Interviewer: The target is a bacterial NIF system FeS cluster assembly NifU C-terminal domain-containing protein.

Target sequence: MTDSPSESLQSRVEAVLDLIRPSVQEDGGDFELLEISKEGVVTIRFLGACIGCPSSEMTLRDGIAQNLRTMIPEVTDVVAAE

Starting nanobody: EVQLVESGGGVVQPGGSLRLSCAASGFTFNFLPMYWYRQAAGIERELIASIEFLGFKHYVDSVKGRFTISRDNSENTMYLQMNSLRAEDTGLYYCATELLDGDSLAEVWGQGTLVTVSS

Co-folded model of the target and the binder:
């Protein structure tokens, strides 16, 4: 029996986020995947200190969104919790 | 079908320069982290340079200031500019990345290109 599409989508999103995470951790931050909606909206939470806080978080979110949408067509947007 | 091919290696004298290329086929580099490794005889491959998804570049101390990683997305090619080469830079140079293969990442490696620095 094949896995459901949402399980495959979650696995692919997590794999791409793992590619990105080391660079974020080197900047003193981190993030975690919270959920993926049926519409393909990925919700993440940023952790730790960020460099230049508000603008650094926006830059990271935008970069994450570009990577996810490029590699995973089902992803429509990335939003930050909290 | 998915392939990385390194080129640009050769024999050069100390203090010289080389530019290595890593051409991708079967996929595009855009937004992927990309890596250069080198392997001297009898030693494990070591990461020497990387370019990350936001364009941040990282280098090990032994090459910092001498080597520059870059990429040209229109040519689907990554480069390593190596200046002020030393004998200890001799080795086999590999490029690498990771791609989705189904639901997980798989490593993609080139065949390597040989750099020999000798007087």
């Amino acid at each position: 029996m094949t896995d459901s599409p949402s399980e495959s989508l979650q696995s692919r999103v997590e794999a791409v986020l793992d590619l990105i995470r080391p660079s974020v951790q080197e900047d003193g931050g981190d993030f975690e995947l919270l959920e993926i909606s049926k519409e393909g909206v990925v919700t993440i939470r940023f952790l730790g200190a960020c460099i230049g806080c508000p603008s650094s978080e926006m830059t990271l979110r935008d970069g994450i969104a570009q990577n996810l949408r490029t590699m995973i067509p089902e992803v429509t947007d990335v939003v930050a919790a909290e | 079908e998915v392939q990385l091919v390194e080129s640009g290696g050769g024999v050069v004298q100390p203090g010289g320069s080389l530019r290595l290329s890593c051409a991708a086929s079967g996929f595009t580099f855009n937004f992927l982290p990309m890596y250069w490794y080198r392997q001297a005889a009898g030693i494990e491959r070591e990461l020497i340079a990387s370019i990350e998804f936001l364009g941040f570049k990282h280098y090990v101390d032994s090459v910092k200031g001498r080597f520059t990683i870059s990429r040209d997305n229109s040519e689907n090619t990554m480069y390593l500019q190596m200046n002020s080469l030393r004998a200890e830079d001799t080795g086999l140079y590999y490029c690498a990345t990771e791609l989705l293969d189904g639901d997980s990442l798989a490593e993609v490696w080139g065949q390597g290109t040989l750099v020999t620095v000798s007087s």

Designer: Every structure and every change in binding here is a prediction, not a measurement.

Interviewer: Numbering each chain sequentially, the first step is F53L/D103W, in the binder's CDR2 and CDR3. What happens?

Designer: It is predicted to weaken binding, so the starting design remains our reference. Neither design has a reliable placement on the target, so contacts cannot explain the difference.

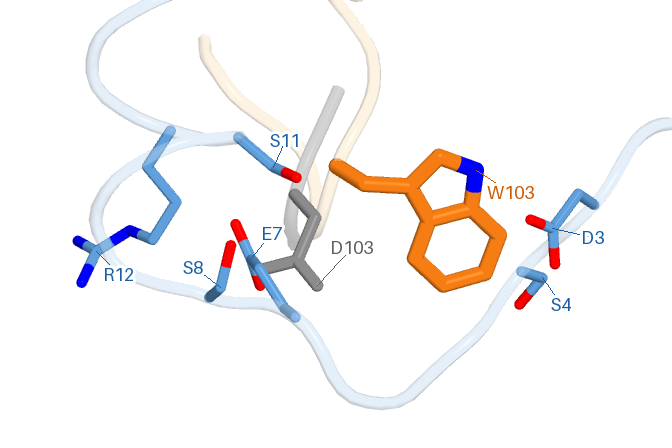
D103W near target S8, S11 and R12, with the old side chain gray, the new one orange and target residues blue. The close-ups each come from a single predicted structure, whose polar contacts are dashed; only those that persist from model to model count as bonds in the text.

Interviewer: What about F53L/L54S, both in CDR2?

Designer: Predicted affinity decreases, and the reference stays. Both substitutions remove hydrophobic bulk, but without a settled binding position I cannot tie that to any contact.

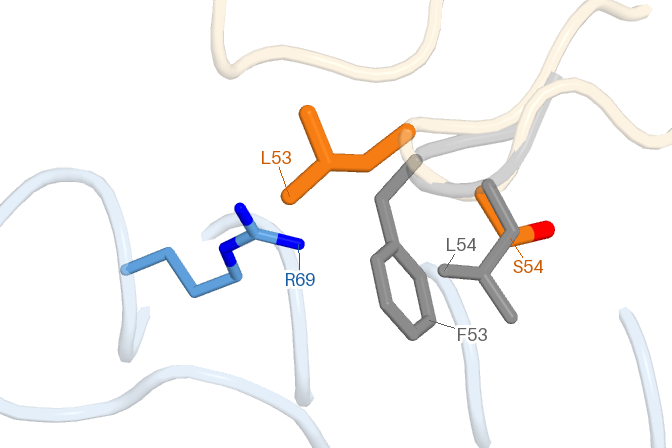
F53L/L54S near target R69, with the old binder overlaid on the new pose.

Interviewer: And E52G/L54F, in the same loop?

Designer: This is predicted to strengthen binding greatly, and it becomes the reference. The binder now has a defined position against the target's helices. Its F54 rests on target V24, D27, T59 and L60, a largely nonpolar patch suited to an aromatic ring, while G52 just grazes target S23. Removing glutamate may make room and avoid repulsion from target E26, though the two substitutions cannot be credited separately.

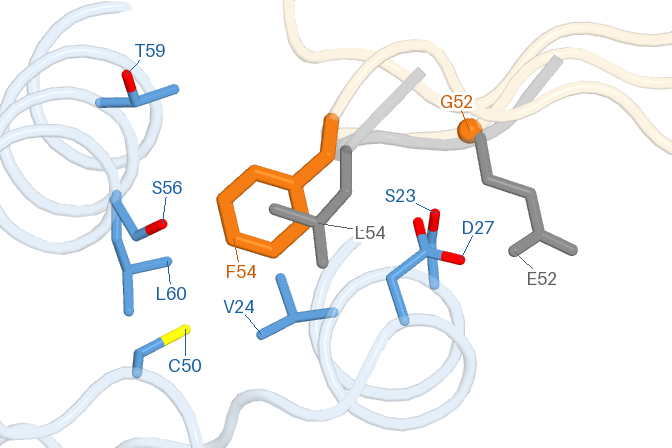
E52G/L54F near target S23, V24, D27, T59 and L60, with the old binder overlaid on the new pose.

Interviewer: How does E98K/S104G, in CDR3, fare?

Designer: It is computed to be favorable, and both substitutions carry forward. Binder residue 98 lies against target L19 with either charge, presumably through its carbon chain. G104 brushes target A15, whereas serine had no lasting contact. Binder D103 also gains packing on target S11, while F54 loses target D27. Glycine may let the loop settle closer to the helix.

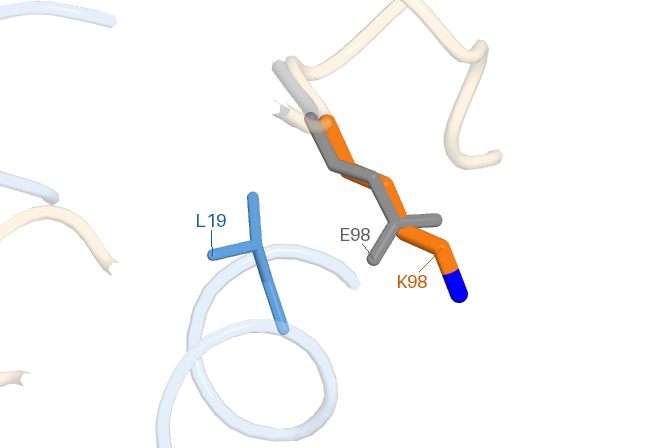
E98K beside target L19.

Interviewer: Next is F54L/L105Y, across CDR2 and CDR3.

Designer: Predicted affinity decreases sharply, so the reference holds. Binder F54 covered target V24, T59 and L60, and L105 sat against target A15 and L19. The variant cannot be placed reliably. Leucine may underfill the first patch, and tyrosine may be too bulky for the second.

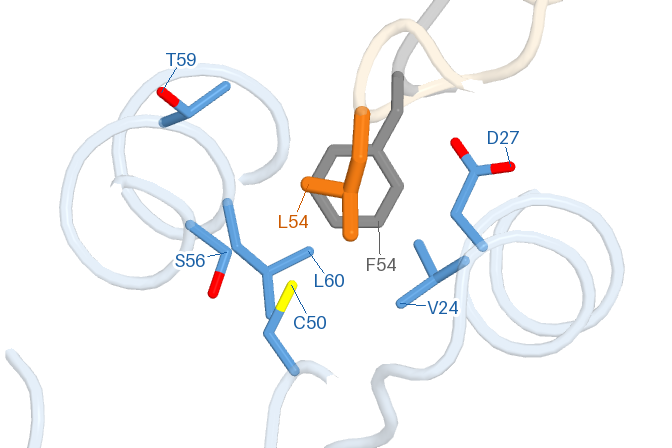
F54L near target V24, D27, T59 and L60.

Interviewer: What does P33A/L105D do?

Designer: By the model, it is far less likely to bind, and it is dropped. P33, in the binder's CDR1, nestled against target L19, I20 and S23, and the variant has no clear binding position. Alanine gives up proline's ring and rigidity, while aspartate would bring a charge to the target's nonpolar A15 and L19. Either could be costly.

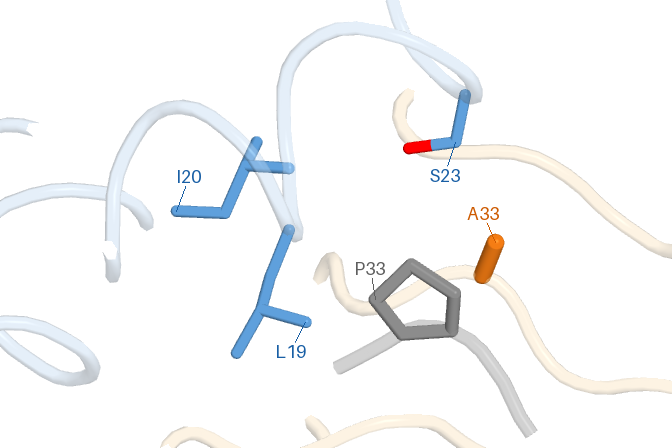
P33A near target L19, I20 and S23.

Interviewer: And K98F/L105A, within CDR3?

Designer: That is computed to be strongly unfavorable, leaving the reference unchanged. Both original side chains touched target L19, and no dependable complex emerges after their replacement. Alanine probably cannot reach as leucine does, and the added ring at 98 either fails to compensate or crowds the site.

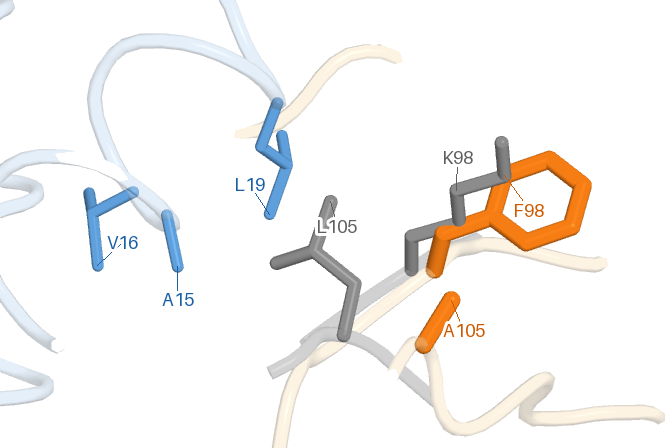
K98F/L105A near target A15, V16 and L19, with the variant overlaid on the earlier design's pose.

Interviewer: The next step combines F53Y/F54V/L100D.

Designer: It is predicted to weaken binding greatly and is not kept. Binder F53 lay among target I20, V24, L60, G63 and I64, with F54 alongside, while L100 in CDR3 met target R12, V16, M71 and I72. The variant's placement is uncertain. An added hydroxyl, a smaller side chain and a new charge could each disrupt this mostly hydrophobic packing.

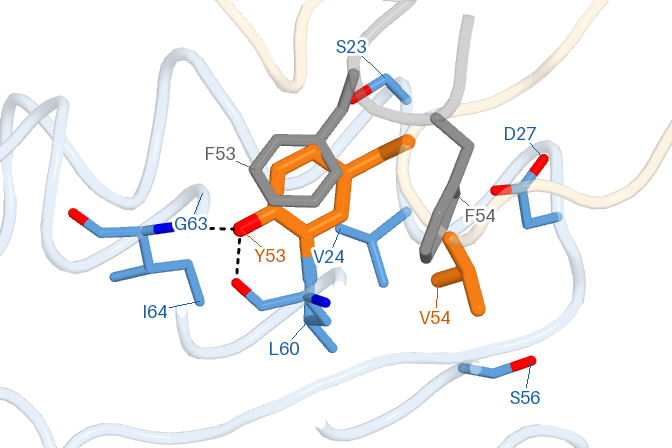
F53Y/F54V near target S23, V24, L60, G63 and I64.

Interviewer: What about G52D/K57T, in CDR2?

Designer: Predicted affinity decreases steeply, so the reference stands. Binder D52 presses on target S23 and brings its negative charge near target E26. Binder P33 loses target I20 and S23, L32 trades target L19 for M71, and F54 gains target S23. Residue 57 makes no lasting contact in either form, so I suspect crowding and repulsion at 52. That would also fit the glutamate in the starting design.

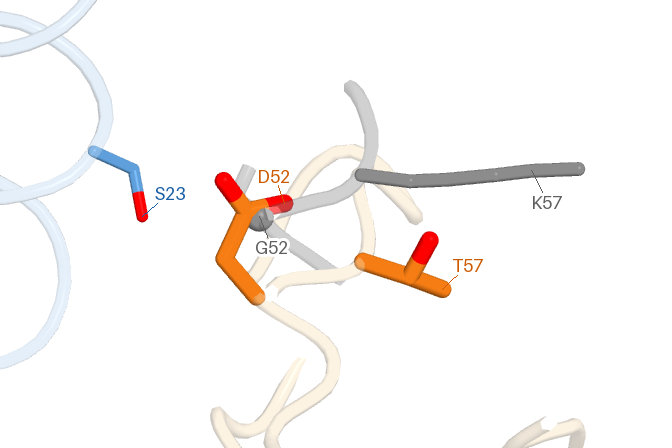
G52D/K57T with target S23.

Interviewer: Then comes F29I/N30H/D101E, in CDR1 and CDR3.

Designer: Predicted affinity increases, making this the reference. Binder N30 hydrogen-bonded to target Q66, and H30 does so through a backbone bond. Residues 29 and 101 have no persistent target contact before or after. Binder T28 gains target T70, F54 regains target D27, and F53 loses target I64. The loops may sit a little differently, but the contacts single out no substitution.

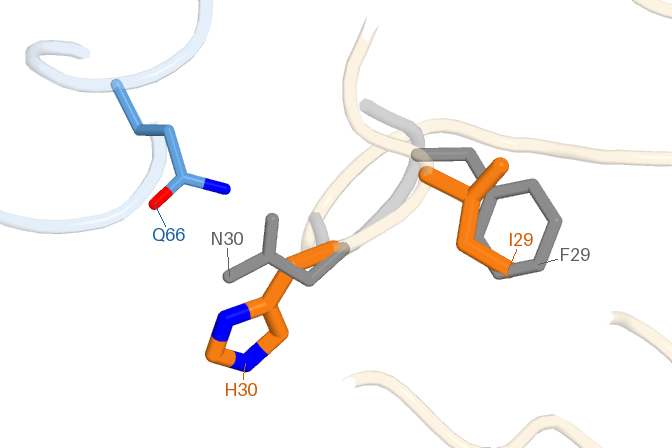
F29I/N30H near target Q66.

Interviewer: What happens with the reversions H30N/K98E?

Designer: Predicted affinity is essentially unchanged, and the reference keeps H30 and K98. The backbone bond to target Q66 and the packing on target L19 both survive, although binder T28 loses target T70. Unless the effects cancel, neither histidine at 30 nor positive charge at 98 seems to explain the earlier gains.

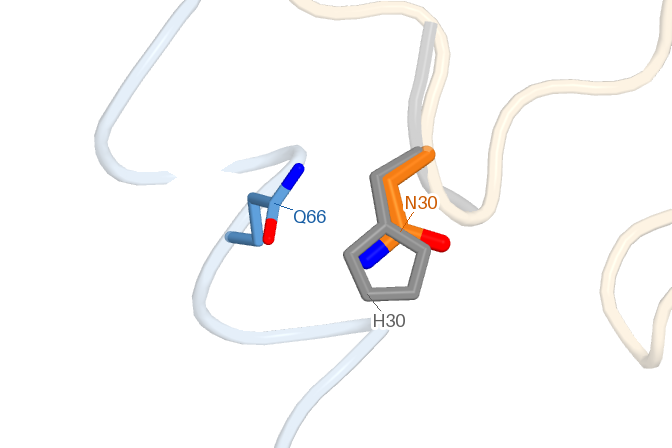
H30N beside target Q66.

Interviewer: How about F31M/L32H, in CDR1?

Designer: The pair is computed to be highly unfavorable and is discarded. Binder M31 keeps the backbone hydrogen bond to target N67 but loses the ring's packing on G63 and Q66. A helical glycine leaves a shallow hollow that may suit a flat ring. Binder L32 rested on target L19, whereas the more polar histidine only skims L19, N67 and M71. Binder T28 and L99 also lose target T70 and M71, respectively.

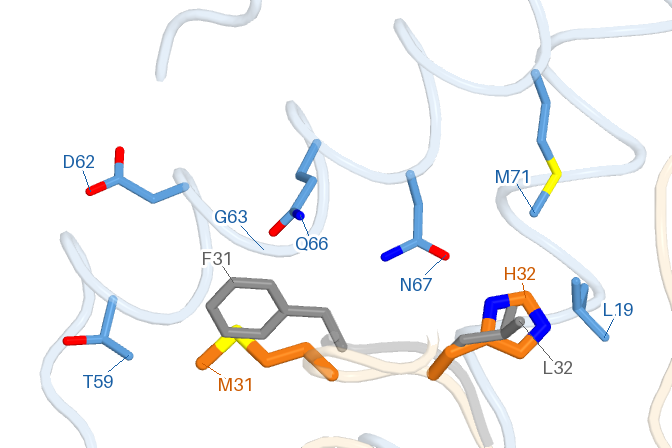
F31M/L32H near target L19, G63, Q66, N67 and M71.

Interviewer: And F54L/D103E?

Designer: This is predicted to weaken binding markedly, so neither is kept. Binder L54 retains target L60 but no longer reaches V24, D27 or T59. Binder D103 had a hydrogen bond to target S8 and a salt bridge with R12, while glutamate merely leans on S11 and R12. The charge is the same, so the extra length probably spoils the geometry.

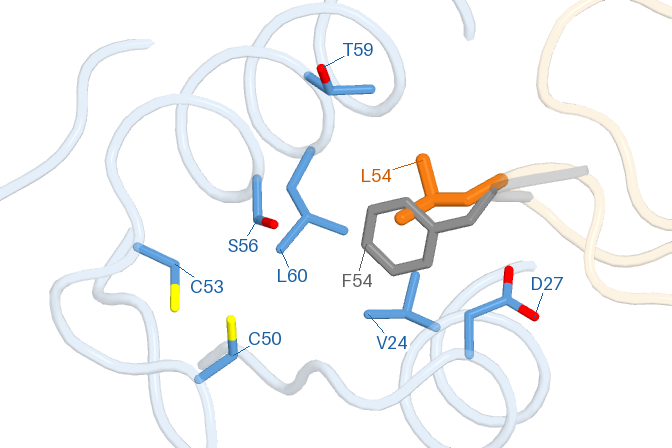
F54L near target V24, D27, T59 and L60.

Interviewer: What does H30N/F31I/F54L give?

Designer: A design much less likely to bind, by the model, so the reference remains. Binder N30 hardly reaches target Q66. I31 touches target N67 but loses the backbone bond to it and the packing on G63 and Q66. L54 again holds only target L60. The branched side chains appear unable to cover what the rings did.

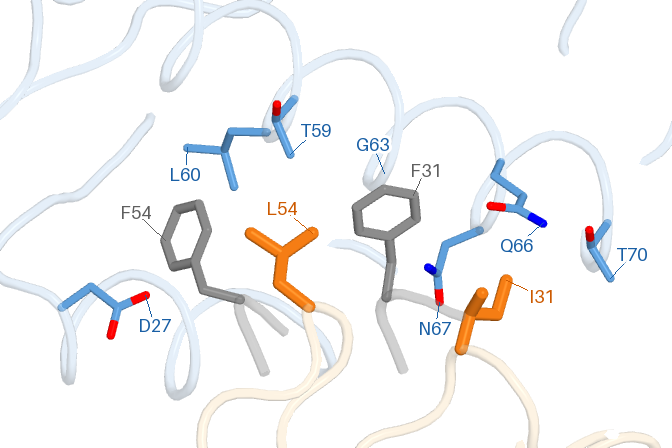
F31I/F54L near target T59, L60, G63, Q66 and N67.

Interviewer: What about F31D/F54H/F56Y?

Designer: Predicted affinity decreases greatly, and the variant is set aside. It has no trustworthy placement. Binder F31 and F54 give way to more polar residues, which probably pack less well on the target's helices. F56, in CDR2, lay against target D27, and the effect of its added hydroxyl cannot be separated from the rest.

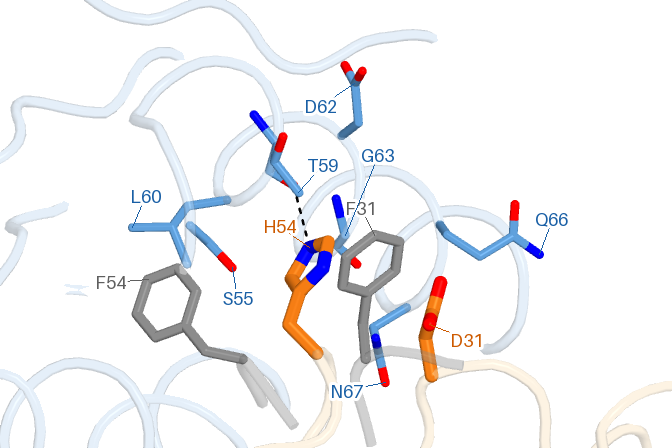
F31D/F54H near target T59, L60, D62, G63, Q66 and N67.

Interviewer: And H30N/F31I as a pair?

Designer: It is computed to be strongly unfavorable, and the reference stays. Even with binder F54 intact, the binding position becomes uncertain. Since H30N was tolerated alongside K98E, the likelier cause is losing the F31 ring from target G63 and Q66.

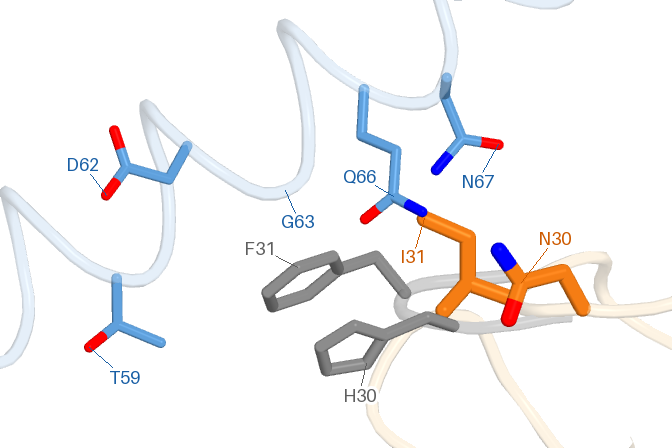
H30N/F31I near target G63, Q66 and N67.

Interviewer: Which design is best overall?

Designer: The one carrying F29I/N30H/E52G/L54F/E98K/D101E/S104G. By the model, it is far more likely to bind than the start, although confidence in its interface is only moderate.

Final sequence: EVQLVESGGGVVQPGGSLRLSCAASGFTIHFLPMYWYRQAAGIERELIASIGFFGFKHYVDSVKGRFTISRDNSENTMYLQMNSLRAEDTGLYYCATKLLEGDGLAEVWGQGTLVTVSS

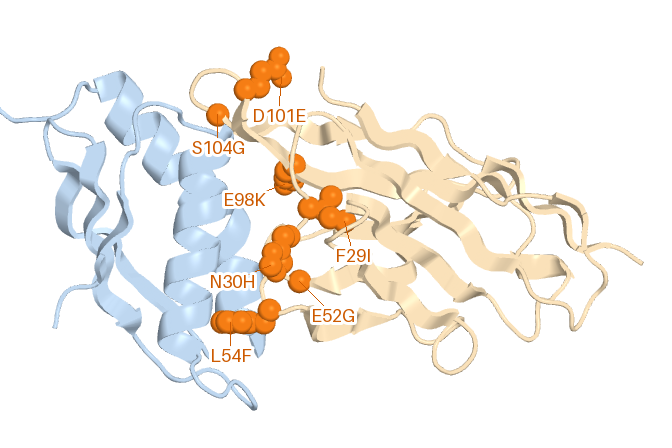
The final complex, with the target pale blue, the binder pale orange and side chains that differ from the start as orange spheres.

Interviewer: So what does this target want from a binder?

Designer: The predictions favor hydrophobic coverage of its helices. That means phenylalanine at binder 31 against target G63 and Q66, at 53 against I20, V24 and L60, and at 54 against V24, D27, T59 and L60. Nonpolar binder L32, P33 and L105 surround target L19, while L99 and L100 meet target M71. Among polar contacts, they favor binder D103 pairing with target S8 and R12, along with backbone hydrogen bonds to target S23, Q66 and N67.

Binder 52 seems best kept tiny and uncharged, whereas 30 and 98 appear more tolerant. The predictions disfavor replacing the rings at 31 and 54 with smaller or more polar groups, exchanging L105 for alanine, aspartate or tyrosine, and placing an acid near target E26. Because the substitutions came in groups, each single-position preference remains an inference.